Q: The target is a JAB domain-containing protein from Arcobacteraceae, possibly a single domain of it.

Target sequence: MNKFKFDIKNLKVYISEELKQNLLTFRQFEFDNERGGVILGKLYPQDNTIEITHFFEGRLLESSEYGLELDIDYLQDNIEHIWEESNGLITYLGDWHTHPQQCAEPSFIDLKTFFLNYYKSKVQQNVLLYLILGRKEHWFKSFNGLKFYKINILGRRK

Starting minibinder: MKDYYNYFFSFIKDFYDENPGGFDLEEAEKKIDENEEELKKYYEAGDIEKVLEKLLELLEEAQ

Folding the sequences together gives this model.
């Protein structure tokens, strides 16, 4: 049972402009190898809000233009370290990776991986975020274990 | 209609909507029918992970 329950249809996601710009530096162009990693951030269940604080790149075991395998132990060690240093405030939110196309769309393998990852992940919240970074348009969804939902990305809070 | 069929067919339609043309919808529905007893067993046991793993296998076969 999840300790933190979000209303996924009305979920708000914040990401700083600085972090958005850093994210664009990961874009995969033609003949570049796929990149990927984890999304980290803070949970605000009282406000039905998730704040993304990191797009952390994983360590490669294998990468090609069409596929990526990451060192899971490396990722978990870094997630745990950040979680400990933040006194449990920054936690695992989901995964990101790149596609070389202008408009990112998930493959069958991507969707299979997202579904299976949700049930293998030991998180306190009932949602995960999945991002596929394209060159111009990205595929960015929240997932509750059954359905993908459009993310309402809020801009800068003033 | 049986509750577990609604779950299975909703799953494949939602999956297809995110990856249109990634598999044959009619073949996937046929494979669910052919594997109803196994899927029903997992569903009624509340083993959603096994339901999901089996459904994904059937979609993969319908590519």
């Amino acid at each position: 049972m999840n300790k933190f329950k979000f209303d996924i249809k009305n979920l708000k996601v914040y990401i700083s402009e600085e972090l958005k710009q850093n994210l664009l530096t990961f874009r995969q162009f033609e003949f570049d190898n796929e990149r990927g990693g984890v999304i980290l951030g803070k949970l605000y269940p009282q406000d039905n809000t998730i704040e993304i604080t990191h797009f952390f790149e994983g360590r490669l075991l294998e990468s090609s233009e069409y596929g990526l395998e990451l060192d899971i132990d490396y990722l978990q060690d870094n997630i745990e370290h950040i979680w400990e240093e933040s006194n449990g405030l920054i936690t695992y939110l989901g995964d990101w990776h790149t596609h070389p196309q202008q408009c990112a769309e998930p493959s069958f393998i991507d969707l299979k991986t997202f579904f299976l990852n949700y049930y293998k992940s030991k998180v306190q919240q009932n949602v995960l975020l999945y991002l596929i970074l394209g060159r111009k348009e990205h595929w960015f969804k929240s997932f509750n274990g059954l359905k993908f939902y459009k993310i309402n990305i809020l801009g800068r809070r003033k | 209609m049986k509750d577990y069929y609604n779950y299975f067919f909703s799953f494949i339609k939602d999956f297809y909507d995110e990856n249109p043309g990634g598999f044959d919808l009619e073949e996937a529905e046929k494979k669910i029918d052919e594997n109803e007893e196994e899927l029903k067993k997992y569903y009624e046991a509340g083993d959603i992970e096994k339901v999901l793993e089996k459904l994904l296998e059937l979609l993969e076969e319908a590519q």

A: All structures and binding changes here are computed, not measured, and reflect how a structure prediction model rates each variant's interface.

Q: The first candidate is N19Q, in a binder loop. What happens?

A: Predicted affinity is essentially unchanged. N19 rests against the target's L111, while the longer glutamine reaches target S107 and F108 and hydrogen bonds to the F108 backbone. The exchange seems to be an even one, and the starting design remains the current lead.

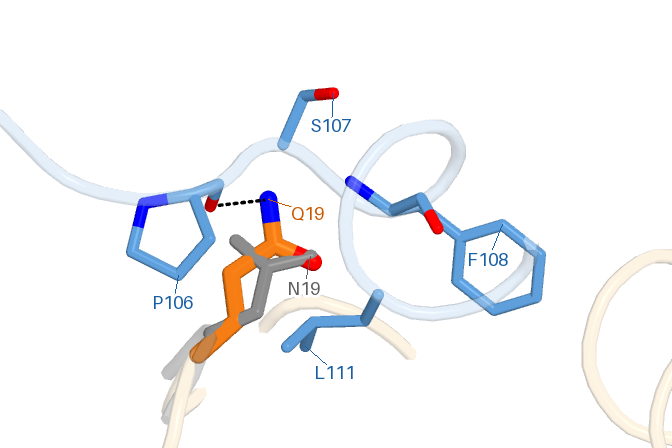
N19Q near target P106, S107, F108 and L111, with the old side chain in gray, the new one in orange and target residues in blue. Here and below, any dashes link polar atoms that lie close in one sampled model; the discussion ignores those that don't recur across predictions.

Q: What about F15L, in the binder's first helix?

A: The calculation disfavors it. F15 lies against F108, L111, K112 and F115 on a target helix, whereas leucine keeps only L111 and F115. It is still hydrophobic, but probably too small to cover the patch as the ring does. F15 stays.

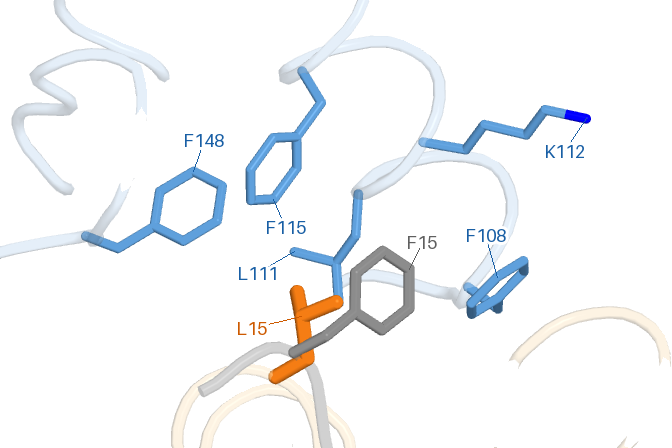
F15L with target F108, L111, K112, F115 and F148.

Q: How does F23W fare, in the binder loop?

A: It brings a large predicted loss. F23 leans on the target's F108, but with tryptophan the model cannot place the binder reliably, so there are no new contacts to interpret. The bigger ring may not fit there, and the edit is dropped.

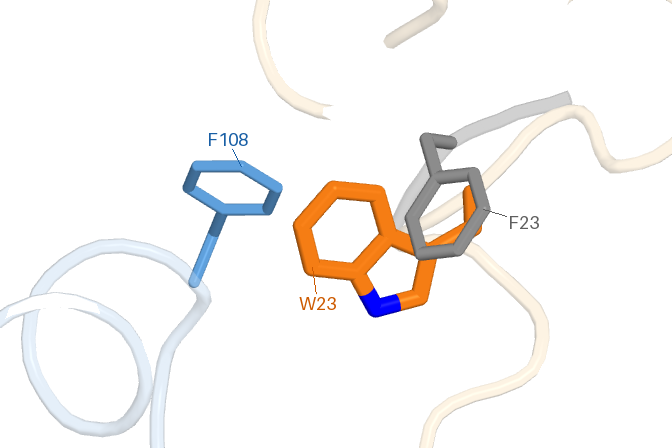
F23W, overlaid on the earlier design's pose, beside target F108.

Q: Back at binder position 19, what does N19A do?

A: The calculation is indifferent. Alanine gives up the asparagine's packing against target L111 and only grazes it and P106. Since both a longer and a shorter side chain are neutral, this position appears tolerant. The current lead keeps N19.

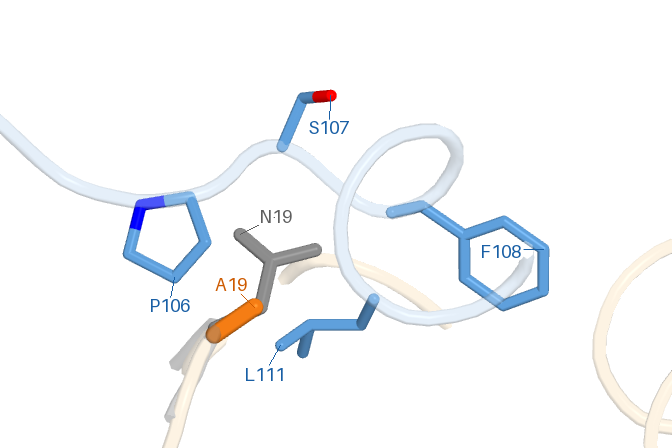
N19A with target P106, S107, F108 and L111.

Q: And Y7F, in the first helix?

A: Predicted affinity increases greatly. Y7 only brushes L146, in a target loop, while phenylalanine settles against it. Elsewhere, binder E49 gains contact with target Y119. Removing the hydroxyl plausibly lets the ring sit against the leucine without burying a polar group, though the contact changes are modest for so large an effect. This candidate becomes the current lead.

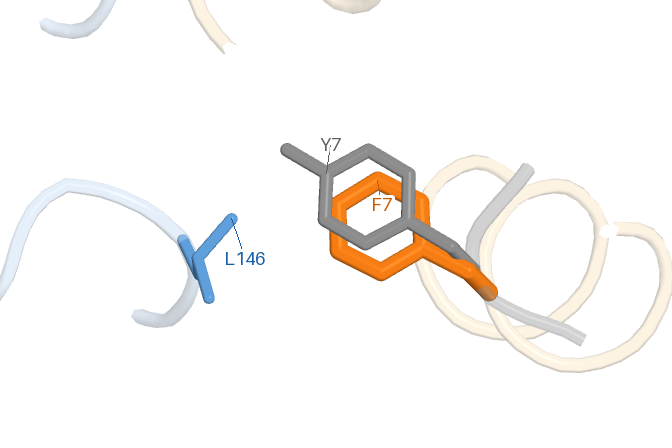
Y7F beside target L146.

Q: With F7 in place, what comes of S10E, in the same helix?

A: There is no appreciable predicted change. Neither serine nor glutamate makes lasting contact with the target, so the added charge apparently finds no partner. S10 is retained.

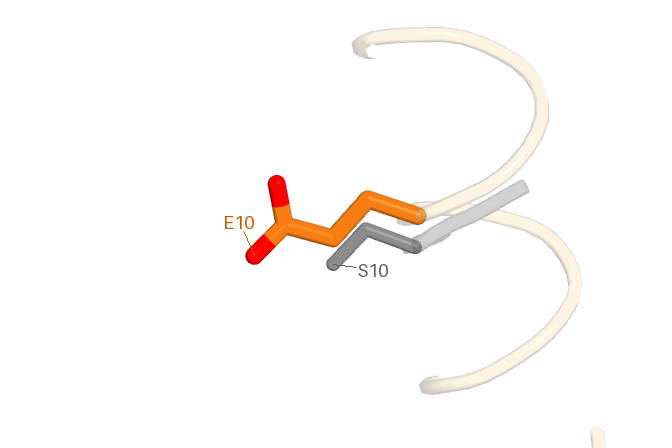
S10E, with no target residue close enough to be drawn.

Q: Moving to the binder's third helix, how does L56F compare?

A: It is a predicted loss. L56 sits against target K112 and L116. Phenylalanine keeps these and adds F115, but binder E49 loses its contact with target Y119. The bulkier ring may nudge the helix out of position, so touching more of the target need not help. Leucine stays.

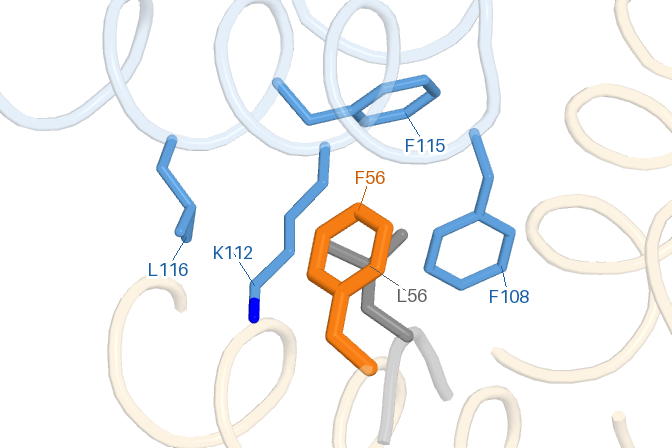
L56F with target F108, K112, F115 and L116.

Q: What about L52M, a turn earlier on that helix?

A: Predicted affinity holds level. L52 contacts target Y119 and L146, and methionine reaches F115 as well. Its flexibility may offset the extra contact, because a mobile chain pays a price for being held still. The current lead is unchanged.

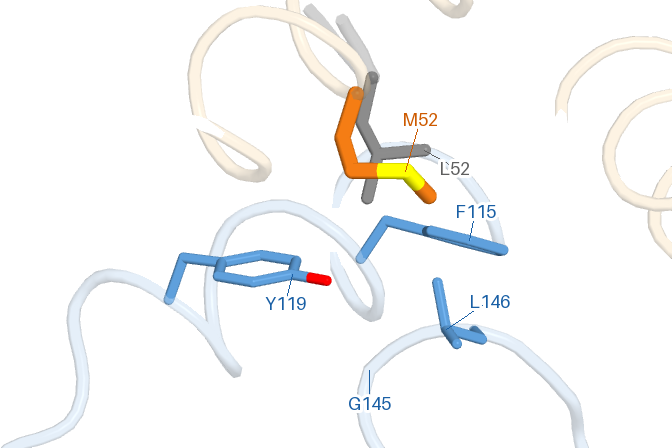
L52M with target F115, Y119, G145 and L146.

Q: How does Q63L fare, at the binder's C-terminus?

A: The calculation disfavors it. Both side chains lie against target F108, and the differences appear elsewhere. Binder L52 and L56 pick up target F115, while binder F15 loses it. Binder N19 also loses its contact with target L111 and the hydrogen bond it makes to the P106 backbone in the current lead. This suggests the binder shifts to a less suitable position, so Q63 is kept.

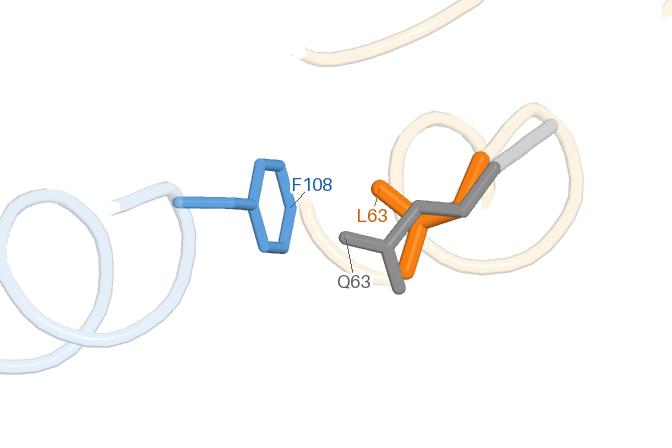
Q63L beside target F108.

Q: What does L56A do in the third helix?

A: Predicted affinity decreases sharply. Alanine still touches target K112 but no longer reaches L116, and binder N19 lets go of target P106 and L111. New contacts from binder D14 to the target's F148 backbone, E18 to W139 and L52 to F115 do not compensate. With phenylalanine also disfavored, the site seems to need a medium-sized hydrophobic side chain, and L56 remains.

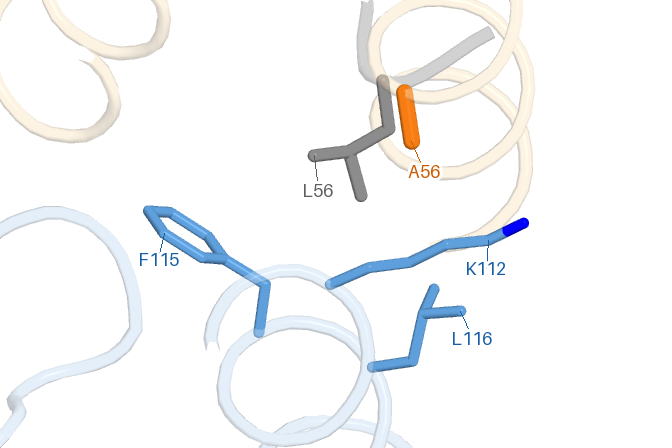
L56A with target K112, F115 and L116.

Q: And F11S, in the first helix?

A: The result is a large predicted loss. F11 lies against the target's F115, whereas serine barely reaches F115 or L146. Binder N19 loses its hydrogen bond to target P106, although binder E18 and L52 gain contact with target W139 and F115, respectively. A small polar group probably leaves this hydrophobic surface poorly covered. The edit is discarded.

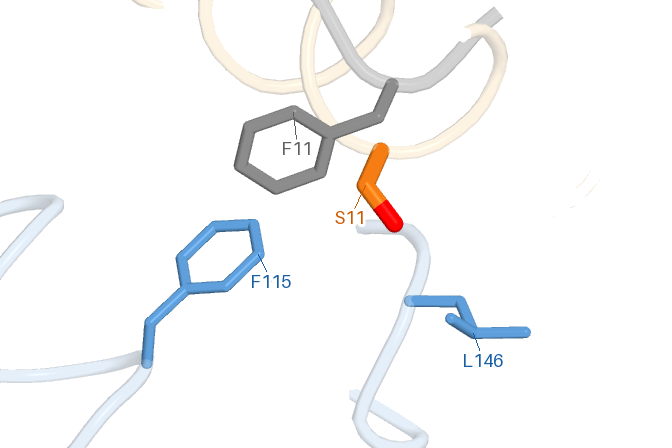
F11S with target F115 and L146.

Q: What about F11V at the same position?

A: It is disfavored by the calculation, though less severely than serine. Valine preserves contact with target F115, presumably over a smaller area than the ring covers. The order of phenylalanine, valine, then serine suggests that both size and hydrophobicity matter. F11 stays.

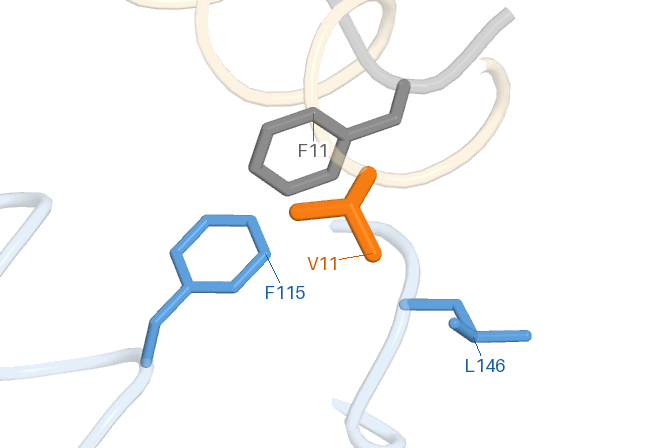
F11V with target F115 and L146.

Q: Returning to the third helix, how does L52I compare?

A: It gives a predicted gain. Isoleucine keeps target Y119 and trades L146 for F115. Methionine also reaches F115 without benefit, so that contact alone is not the explanation. The stiffer, beta-branched side chain may fit these aromatic rings more snugly. The current lead now carries Y7F/L52I.

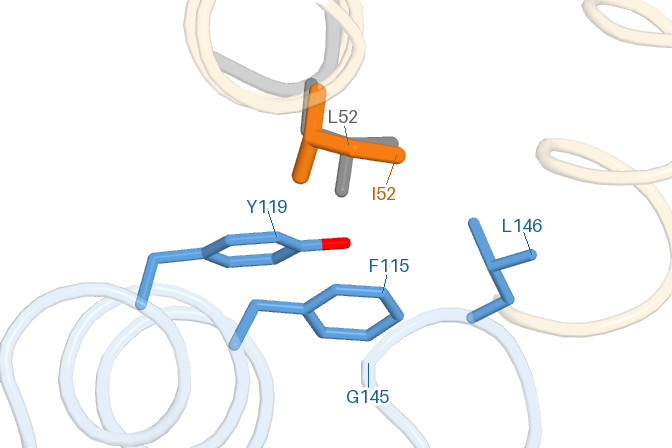
L52I with target F115, Y119, G145 and L146.

Q: What happens with D14T, in the first helix?

A: The calculation favors it. D14 rests against target K147, while threonine hydrogen bonds to the backbone of target L146 and nestles against L146 and F148. With both a hydroxyl and a methyl group, it seems well suited to exposed backbone among hydrophobic side chains. Binder S10 also comes against target L146, and binder E49 and E53 form salt bridges with target K120, so the benefit may be spread across the interface. D14T joins the current lead.

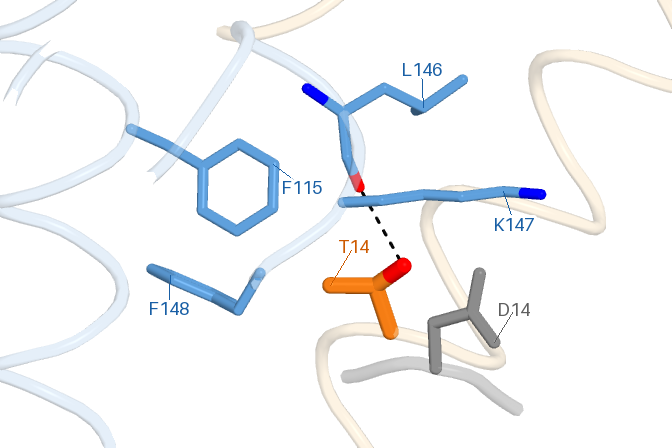
D14T with target F115, L146, K147 and F148.

Q: How about E60K, in the third helix?

A: Predicted affinity decreases. E60 lies against target F108 and K112 and forms a salt bridge with K112. Lysine only skims F108 and is probably repelled by K112. Binder E49 gains packing against target K120 but loses Y119, binder E53 loses its salt bridge to K120, and binder N19 leaves target L111. Glutamate is retained.

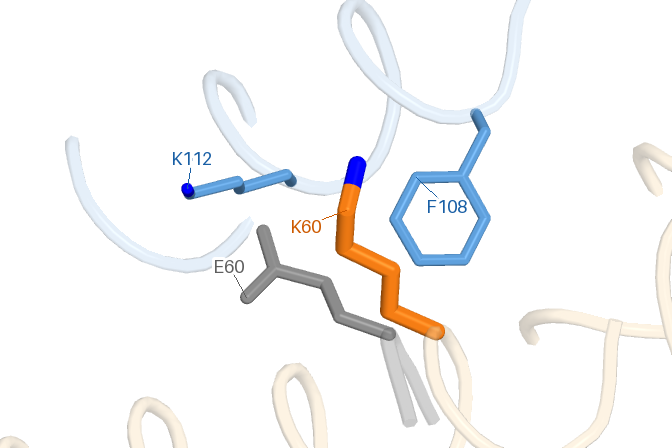
E60K with target F108 and K112.

Q: And L59F, next door?

A: The outcome is a predicted loss. Leucine and phenylalanine both rest against target F108, so the contacts do not explain the difference. L59 is kept.

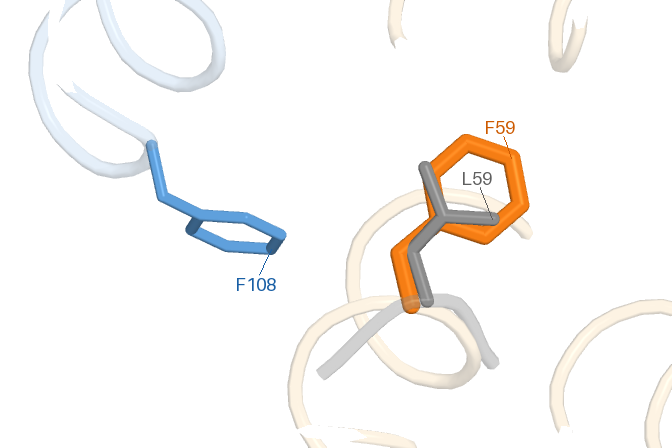
L59F beside target F108.

Q: Which design is best overall?

A: The current lead, Y7F/D14T/L52I. Its predicted affinity is far higher than the starting design's, and its interface is modelled with confidence.

Final sequence: MKDYYNFFFSFIKTFYDENPGGFDLEEAEKKIDENEEELKKYYEAGDIEKVIEKLLELLEEAQ

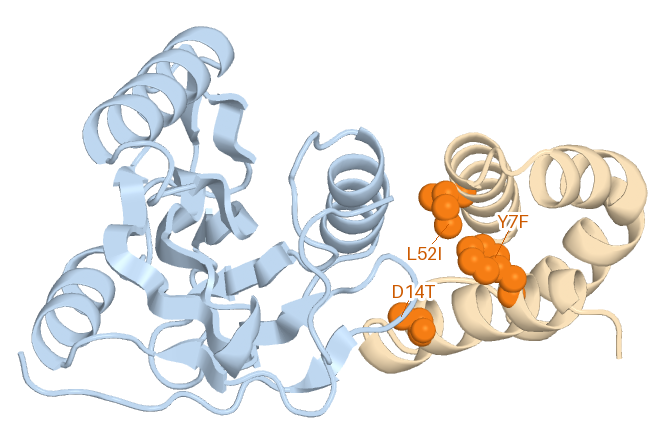
The whole final complex, with the target in pale blue, the binder in pale orange and the side chains that differ from the start as orange spheres.

Q: What does this target want from a binder?

A: The predictions favor close hydrophobic coverage of the target helix bearing F108, L111, F115, L116 and Y119. On the binder, that means phenylalanine at 11 and 15, isoleucine at 52, and leucine at 56 and 59. For the target loop around L146, they favor phenylalanine over tyrosine at binder position 7, and threonine at 14 to bond with the backbone.

Acidic binder residues meet the target's lysines in the model: E60 pairs with K112, E49 and E53 with K120, and E18 with K141 while also hydrogen bonding to W139. Of these, only E60 is tested by an edit. Binder positions 10 and 19 accept the substitutions tried.

The predictions argue against smaller side chains at binder positions 11, 15 and 56, bulkier rings at 23, 56 and 59, leucine at 63, and a positive charge at 60, facing the target's K112.